User: The target is a DUF2591 domain-containing protein from Pseudomonas: MIELETAALEGEPLGWAVGIALGLHLEVAPPEYGNCWRTFARYRYIATERIARYNPHEDWALGGPVSEMLELSTGPAEWDRDGKCVLRRAQAKGTDVCFEHASQLVASMRAVVYARLGRTVLVPKELC

The starting antibody Fv, numbered sequentially along its heavy (HC) and light (LC) chains: VH: QVQLQQSGPELVKPGVSVKISCKASGYTFTDYIMYWVKQRPGQGLEWIGWIDIYLGTTKYNEKFKGKATLTADTSSSTASMQLSSLTSEDSAVYFCARSFDFAGDYWGQGTSVTVSS VL: DIVLTQSPASLAVSLGQRATISCRASESLTDNGKISLNWYQQKPGQPPKLLIYRASNLESGIPARFSGSGSRTDFTLTINPVEADDVATYYCQQTLKWPFTFGSGTKLEIK

Structure prediction before any mutation:
């Protein structure tokens, strides 16, 4: 496990941190078929369990409900000289920091991690 | 590197208003809340309030409502506090501080305000 | 408002020894596992300097001889070993509820 700054999280470390912030049971899978180490969530039910890819930083189906649950304030933050949006921002209700990234999901998931876990988070070395 | 540079000392008469500025550099000004703290000589620290730079919204300690007004100018990366209707009780050193996890992680150098009769 | 009571008001400690500073809150500062208590050092003519956030987390660039502990209403800042550079006033701060409040301060001196 290594400590990373929430504002610098992206990729698999960010997905892991979001899963931890939500209290999910997470596992990392070793590289195969050209994939790096990746995060999976284990969901347990009375008669069964499911293991599924956990990548809310790039999958709106995972990140969108979390964003709504924490009542994120989101939107564009910066435009280039041609008027194209190049940075997006997100801030969770009741927090004092706004997070920016080219990807709205990354900015949003950083805001989620900050709201639940704060300035830093522990992440498995394998994901880095 | 994060730096908060405050305006210089003020020596003023009772009943006037003063405006203290706090210029930020080394970080994205609109991403952090700025809060302000009062310290009278030989006394502790009092939290005045904060301003959300991006939204322009404010929260004030009830003690300072009507006394302090917090504003920000994003084009110059400057937060400001206006103190109105000054009395001797307002003589103090005033600090701006950047909020991170609601702690003041970086502070301005302080601005001394002296209200003389 | 949440009142923070610091003790002692002043403390004299020999170089190389341990200093212990207490902060007691009028209500619990622990909410949903989050502790909203910070520690600052302030030297004369200087702004406060953040030492510890969330009761026990060392701020970047602060020497490891500073540590914080406690939960709910009782918190402690420990300096071990005390060095000459540590002569200052120390403040706790709560950020759980508006208005944010500070303790009255503890002045540390070298014996």
């Amino acid at each position: 496990m290594i400590e990373l700054e929430t504002a610098a999280l992206e990729g698999e470390p960010l997905g892991w941190a979001v899963g931890i912030a939500l209290g999910l049971h997470l596992e990392v899978a070793p590289p195969e078929y050209g994939n790096c180490w990746r995060t999976f969530a284990r969901y347990r039910y009375i008669a069964t369990e499911r293991i599924a890819r956990y990548n809310p930083h790039e999958d709106w189906a995972l990140g969108g409900p979390v964003s709504e649950m924490l009542e994120l304030s989101t939107g564009p933050a910066e435009w280039d000289r041609d008027g194209k949006c190049v940075l997006r921002r997100a801030q969770a209700k009741g927090t004092d920091v706004c997070f920016e990234h080219a990807s709205q999901l990354v900015a949003s998931m950083r805001a989620v991690v900050y709201a639940r876990l704060g300035r830093t988070v522990l992440v498995p070395k394998e994901l880095c | 590197q994060v730096q908060l540079q405050q305006s210089g000392p003020e020596l003023v008469k009772p009943g006037v208003s003063v405006k203290i500025s706090c210029k930020a550099s080394g970080y994205t000004f609109t991403d952090y809340i700025m809060y302000w703290v009062k310290q009278r000589p030989g006394q502790g620290l009092e939290w005045i309030g904060w301003i959300d730079i991006y939204l322009g919204t404010t929260k004030y300690n009830e003690k300072f409502k009507g006394k302090a007004t917090l504003t920000a100018d994003t084009s110059s990366s400057t937060a400001s506090m206006q103190l109105s209707s000054l009395t001797s009780e307002d003589s103090a050193v005033y600090f701006c501080a950047r909020s991170f996890d609601f702690a003041g992680d970086y502070w301005g150098q302080g601005t001394s305000v002296t209200v003389s009769s | 408002d949440i009142v923070l009571t610091q003790s002692p008001a002043s403390l004299a400690v020999s170089l190389g020894q341990r200093a212990t500073i207490s902060c007691r809150a009028s209500e619990s500062l622990t909410d949903n596992g989050k502790i909203s208590l910070n520690w600052y050092q302030q030297k004369p003519g200087q702004p406060p300097k953040l030492l510890i956030y969330r009761a026990s987390n060392l701020e970047s660039g602060i020497p490891a001889r500073f540590s914080g502990s406690g939960s709910r209403t009782d918190f402690t800042l420990t300096i071990n070993p005390v060095e000459a550079d540590d002569v200052a006033t120390y403040y706790c701060q709560q950020t759980l509820k508006w208005p944010f409040t500070f303790g009255s301060g503890t002045k540390l001196e070298i014996k």

Model: Every structure and outcome here reflects how a prediction model sees the interface, not a laboratory measurement.

User: The first round changes HC Asp101 to Ser and LC Glu59 to Ser. The aspartate's backbone hydrogen-bonds to target Asp96 and Tyr114, and the residue rests against target Arg119, which forms a salt bridge with the glutamate. What happens?

Model: Predicted binding is reduced, so the starting design remains the incumbent. The model finds no reliable placement for the variant. Removing negative charge around target Arg119 is a plausible cause, though the substitutions cannot be judged separately.

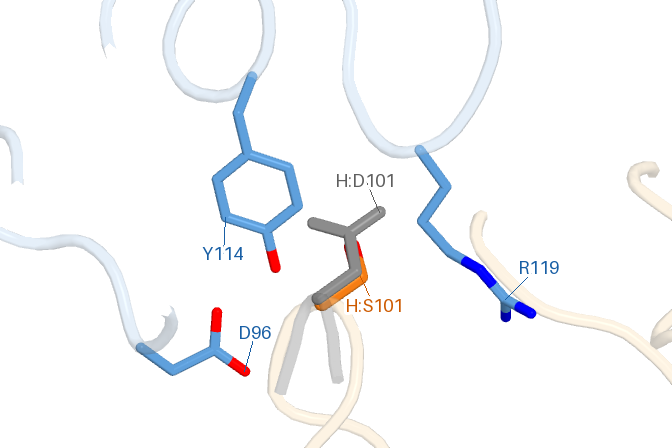
HC Asp101 to Ser, overlaid on the incumbent's pose, with the old side chain gray, the new one orange and target Asp96, Tyr114 and Arg119 blue. Here and below, any dashes link polar atoms that lie close in one sampled model; a bond that most other predictions lack is treated as absent in the text.

User: What about HC Tyr54 to Ser with HC Asp101 to Pro? The tyrosine lies against target Arg89, and the aspartate makes those backbone bonds.

Model: The calculation disfavors the pair and leaves the binding geometry uncertain. Proline lacks an amide hydrogen and restricts the backbone, while serine gives up an aromatic surface; either could hurt.

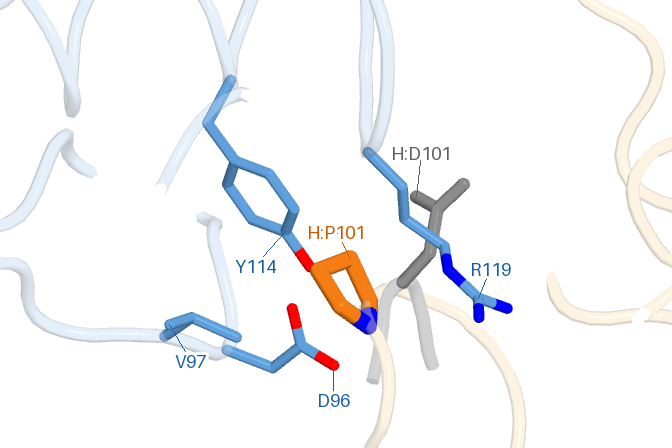
HC Asp101 to Pro, overlaid on the incumbent's pose, near target Asp96, Val97, Tyr114 and Arg119.

User: Next come HC Phe100 to Ala and HC Asp101 to Ile. The phenylalanine contacts target Val97, Tyr114 and Arg119, and both backbones bond to target Asp96.

Model: This variant is less likely to bind, by the model, and has no dependable pose. Alanine probably leaves a gap, and branched isoleucine may distort the loop.

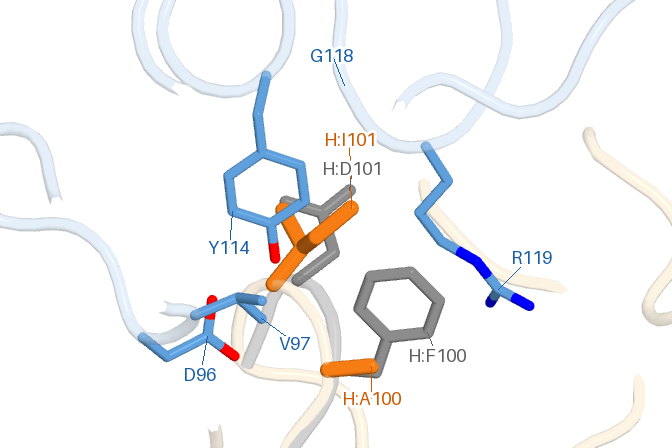
HC Phe100 to Ala and Asp101 to Ile, overlaid on the incumbent's pose, near target Asp96, Val97, Tyr114 and Arg119.

User: And HC Phe100 to Gln alone, replacing the ring beside target Val97, Tyr114 and Arg119?

Model: It is expected to reduce affinity. No clear docking emerges, but the likely reading is that, in this loop as it stands, a flexible polar side chain cannot make up for the ring's packing.

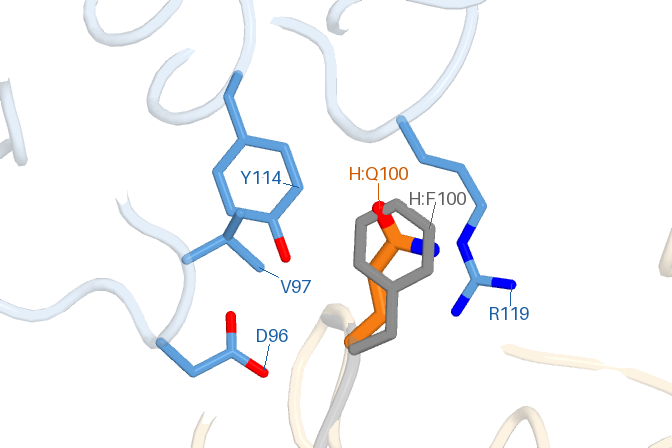
HC Phe100 to Gln beside target Asp96, Val97, Tyr114 and Arg119.

User: Suppose those neighbors of target Arg119 both grow: HC Phe100 to Tyr and HC Asp101 to Trp.

Model: Predicted binding is reduced, and the model cannot place the antibody with confidence. Adjacent bulky rings may crowd the loop, or the lost negative charge may matter.

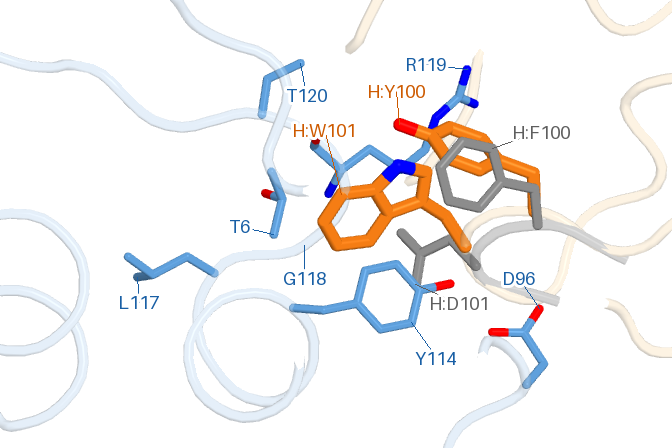
HC Phe100 to Tyr and Asp101 to Trp, overlaid on the incumbent's pose, near target Asp96, Tyr114, Leu117 and Arg119.

User: At the same positions, whose backbones hold target Asp96, how do HC Phe100 to Glu and HC Asp101 to Gln fare?

Model: They are disfavored by the calculation, with no trustworthy contacts to inspect. Moving the negative charge one position earlier apparently fails to compensate for losing the ring.

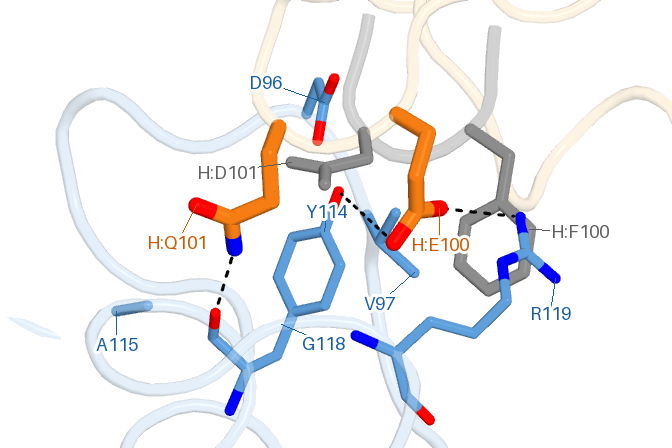
HC Phe100 to Glu and Asp101 to Gln beside target Asp96, Val97, Tyr114 and Arg119.

User: The next round pairs HC Phe100 to Gln with HC Asp101 to Glu, again replacing residues that touch target Asp96, Tyr114 and Arg119.

Model: Predicted binding is improved, and this becomes the incumbent. Both positions keep their backbone bonds, and HC Gln100 lies against target Tyr114 and Arg119. HC Glu101 contacts target Tyr114, Gly118 and Arg119, adding a hydrogen bond to that arginine's backbone. Since the glutamine alone is disfavored, glutamate makes the difference in this setting, probably because its extra methylene extends its reach while preserving the charge. Whether glutamate needs the glutamine is untested.

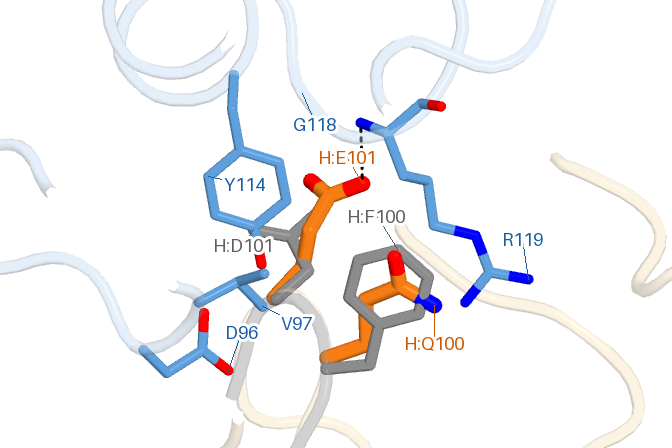
HC Phe100 to Gln and Asp101 to Glu beside target Asp96, Tyr114, Gly118 and Arg119.

User: From there, what about HC Glu101 to Gln and HC Phe102 to Lys? The glutamate has the contacts just described; the phenylalanine touches target Asp96 and bonds to it through its own backbone.

Model: The model rates this far less likely to bind and settles on no pose. Removing an acid and adding a base may suit the region around target Arg119 poorly, and aromatic packing is sacrificed too.

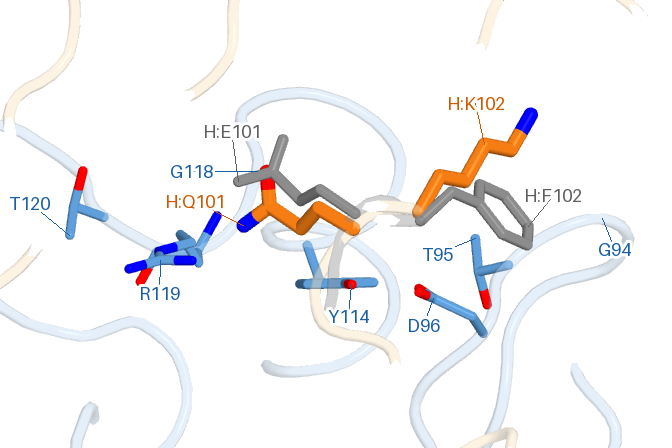
HC Glu101 to Gln and Phe102 to Lys, overlaid on the incumbent's pose, near target Thr95, Asp96, Tyr114 and Arg119.

User: How about HC Phe102 to Met, next to target Asp96, with HC Asp105 to Val, where the aspartate only grazes target Arg119?

Model: Expected affinity falls sharply, and the docking is unreliable. Methionine may be a poor replacement for a flat ring, or the aspartate may support the loop's shape despite its marginal contact.

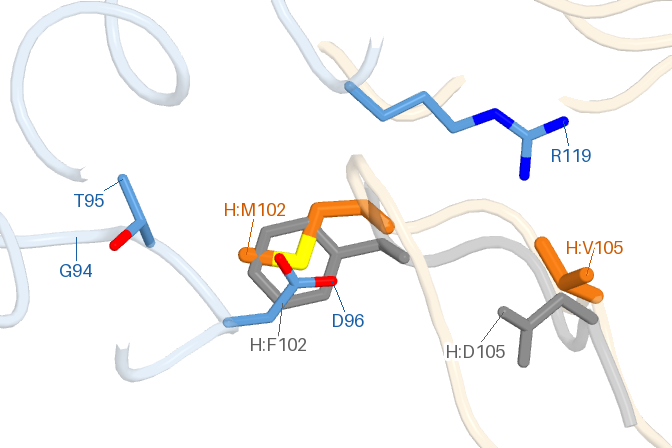
HC Phe102 to Met and Asp105 to Val with target Gly94, Thr95, Asp96 and Arg119.

User: In the first HC loop, Ile33 sits against target Asp96, sharing a backbone-to-backbone hydrogen bond. What does HC Ile33 to Ser do?

Model: The calculation favors it, and it is carried forward. Serine keeps those contacts and adds a hydrogen bond to the backbone of target Asp96. Elsewhere, HC Trp50 now meets that aspartate, and HC Asp52 bonds to target Gln91. The small hydroxyl side chain seems to let the surfaces settle closer.

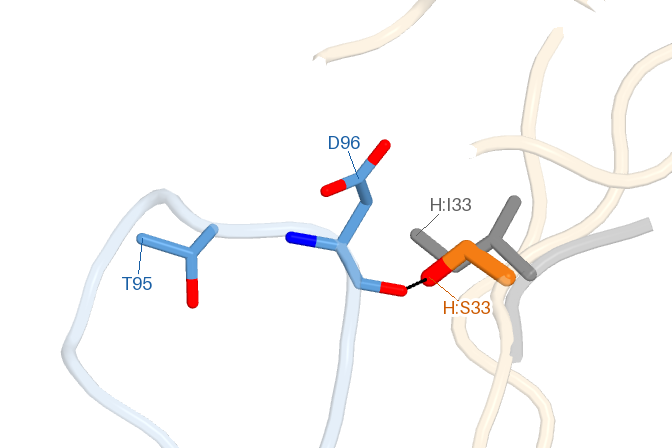
HC Ile33 to Ser beside target Thr95 and Asp96.

User: Next is HC Tyr54 to Trp, at the ring resting on target Arg89.

Model: This is expected to enhance affinity and joins the incumbent. Tryptophan retains target Arg89 and also covers target Ser73, Thr74, Gln91 and Cys98, while HC Leu55 gains contact with that serine. The broader ring probably fits these strands better, consistent with the disfavored pair that put serine here.

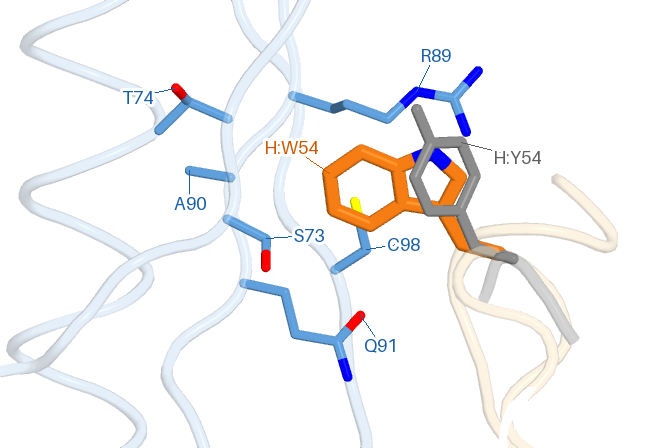
HC Tyr54 to Trp with target Ser73, Thr74, Arg89, Ala90, Gln91 and Cys98.

User: Now HC Thr30 to Ile and HC Asp31 to Asn. The threonine brushes target Arg89 and Cys98. The aspartate pairs backbones with that cysteine and sits against target Glu100, another acid.

Model: The variant is more likely to bind, by the model, so both are kept. HC Ile30 packs against target Arg89; HC Asn31 preserves the backbone bond and touches target Cys98 and Glu100. Better packing or relief of charge repulsion could explain the gain, and this round cannot separate them.

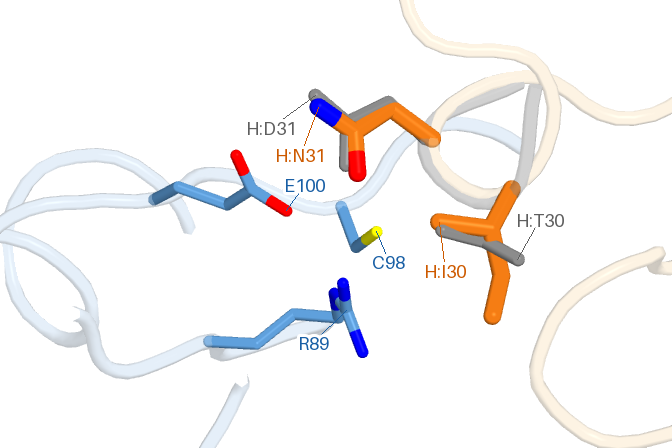
HC Thr30 to Ile and Asp31 to Asn beside target Arg89, Cys98 and Glu100.

User: What of HC Tyr32 to Glu with HC Ser99 to Asn? The tyrosine leans on target Val97, and the serine hydrogen-bonds to target Asp96.

Model: Predicted binding is reduced, and the incumbent stands. Both new residues still touch their partners, but target Asp96 loses its hydrogen bonds to HC position 99 and the HC Gln100 backbone. The larger asparagine may disturb that network, while glutamate is probably a poor neighbor for valine.

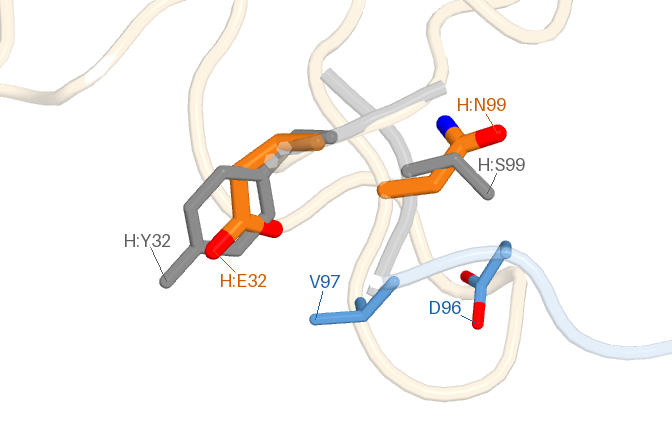
HC Tyr32 to Glu and Ser99 to Asn beside target Asp96 and Val97.

User: Then HC Thr28 to Ser and HC Trp50 to Leu. The threonine scarcely reaches target Glu100, and the tryptophan contacts target Asp96.

Model: This pair is favored by the calculation and becomes the incumbent. Neither new residue touches the target consistently, so the contacts do not explain the gain.

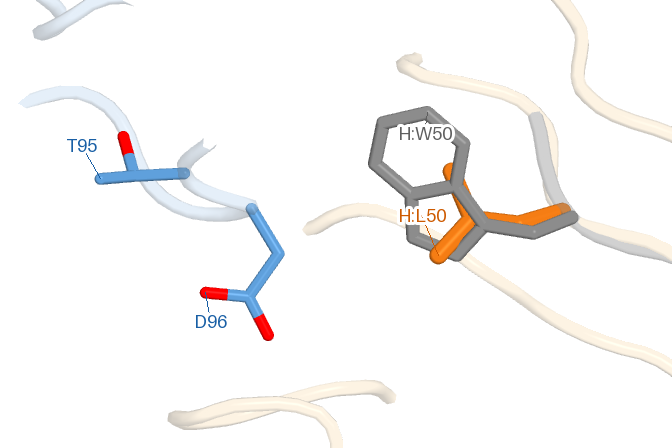
HC Trp50 to Leu near target Thr95 and Asp96.

User: What follows from HC Tyr32 to Phe, at the contact with target Val97?

Model: Predicted binding is essentially unchanged, so tyrosine stays. Phenylalanine meets the same valine, suggesting that the hydroxyl contributes little.

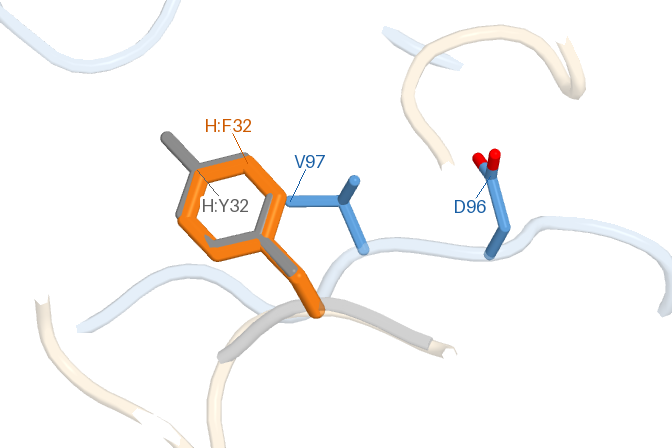
HC Tyr32 to Phe beside target Asp96 and Val97.

User: Consider HC Asp52 to Glu with LC Arg54 to Asn. The aspartate hydrogen-bonds to target Gln91, and the arginine skims target Leu117.

Model: The calculation has no clear preference, and neither is kept. HC Glu52 only brushes target Gln91 and Thr95, LC Asn54 makes no lasting contact, and LC Lys34 loses its bond to the backbone of target Ala115. The lost hydrogen bonds may therefore be dispensable.

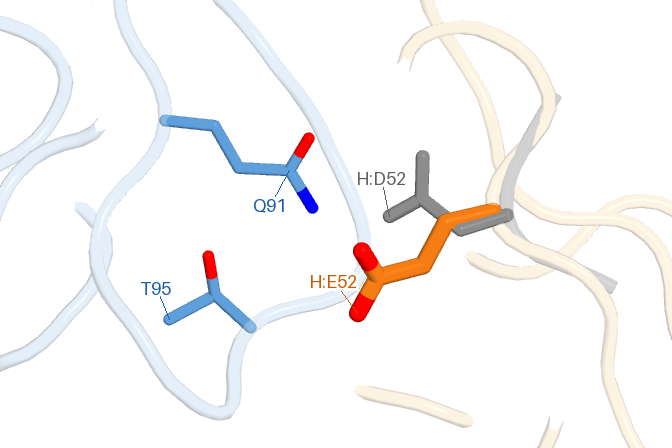
HC Asp52 to Glu near target Gln91 and Thr95.

User: And HC Asn31 to Asp, restoring the original residue where asparagine touches target Cys98 and Glu100?

Model: Expected affinity is about the same, so asparagine remains. Aspartate keeps the backbone bond and packing, although its charge again lies near target Glu100. That repulsion seems minor, hinting that HC Ile30 supplies more of the earlier paired gain.

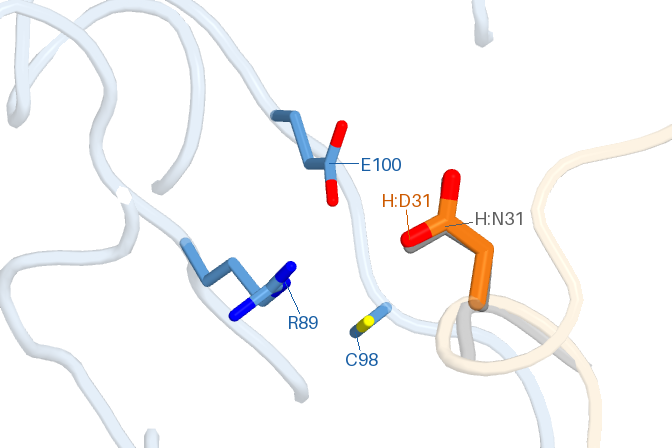
HC Asn31 to Asp beside target Arg89, Cys98 and Glu100.

User: Which design comes out best overall?

Model: The incumbent from round fourteen, whose predicted binding is greatly improved over the start, with a confidently modelled interface. Its LC is unchanged, and its HC carries Thr28 to Ser, Thr30 to Ile, Asp31 to Asn, Ile33 to Ser, Trp50 to Leu, Tyr54 to Trp, Phe100 to Gln and Asp101 to Glu.

Its sequence: VH: QVQLQQSGPELVKPGVSVKISCKASGYSFINYSMYWVKQRPGQGLEWIGLIDIWLGTTKYNEKFKGKATLTADTSSSTASMQLSSLTSEDSAVYFCARSQEFAGDYWGQGTSVTVSS VL: DIVLTQSPASLAVSLGQRATISCRASESLTDNGKISLNWYQQKPGQPPKLLIYRASNLESGIPARFSGSGSRTDFTLTINPVEADDVATYYCQQTLKWPFTFGSGTKLEIK

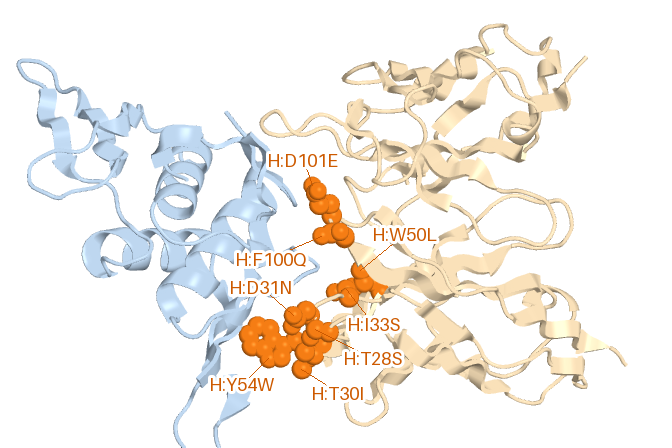
The whole final complex, with the target pale blue, the binder pale orange and side chains that differ from the start as orange spheres.

User: So what does this target want from a binder?

Model: The predictions favor a hydrogen-bond network around target Asp96, built from small hydroxyl side chains at HC 33 and 99 and the backbone of HC 100 to 102. Near target Arg119 they favor a long acidic side chain at HC 101 alongside HC Gln100, with LC Glu59 supplying a salt bridge and LC Tyr53 packing.

Around target Arg89, the model prefers a broad aromatic at HC 54 and probably a hydrophobic residue at HC 30. Tyrosine or phenylalanine serves at HC 32 against target Val97, and asparagine or aspartate at HC 31 maintains the backbone bond to target Cys98.

The calculations argue against stripping acids from around target Arg119, replacing HC Phe102, crowding HC Ser99, or giving up the ring at HC 100 without glutamate next door. Most of these cautions come from paired substitutions, so the cost of each change alone remains uncertain.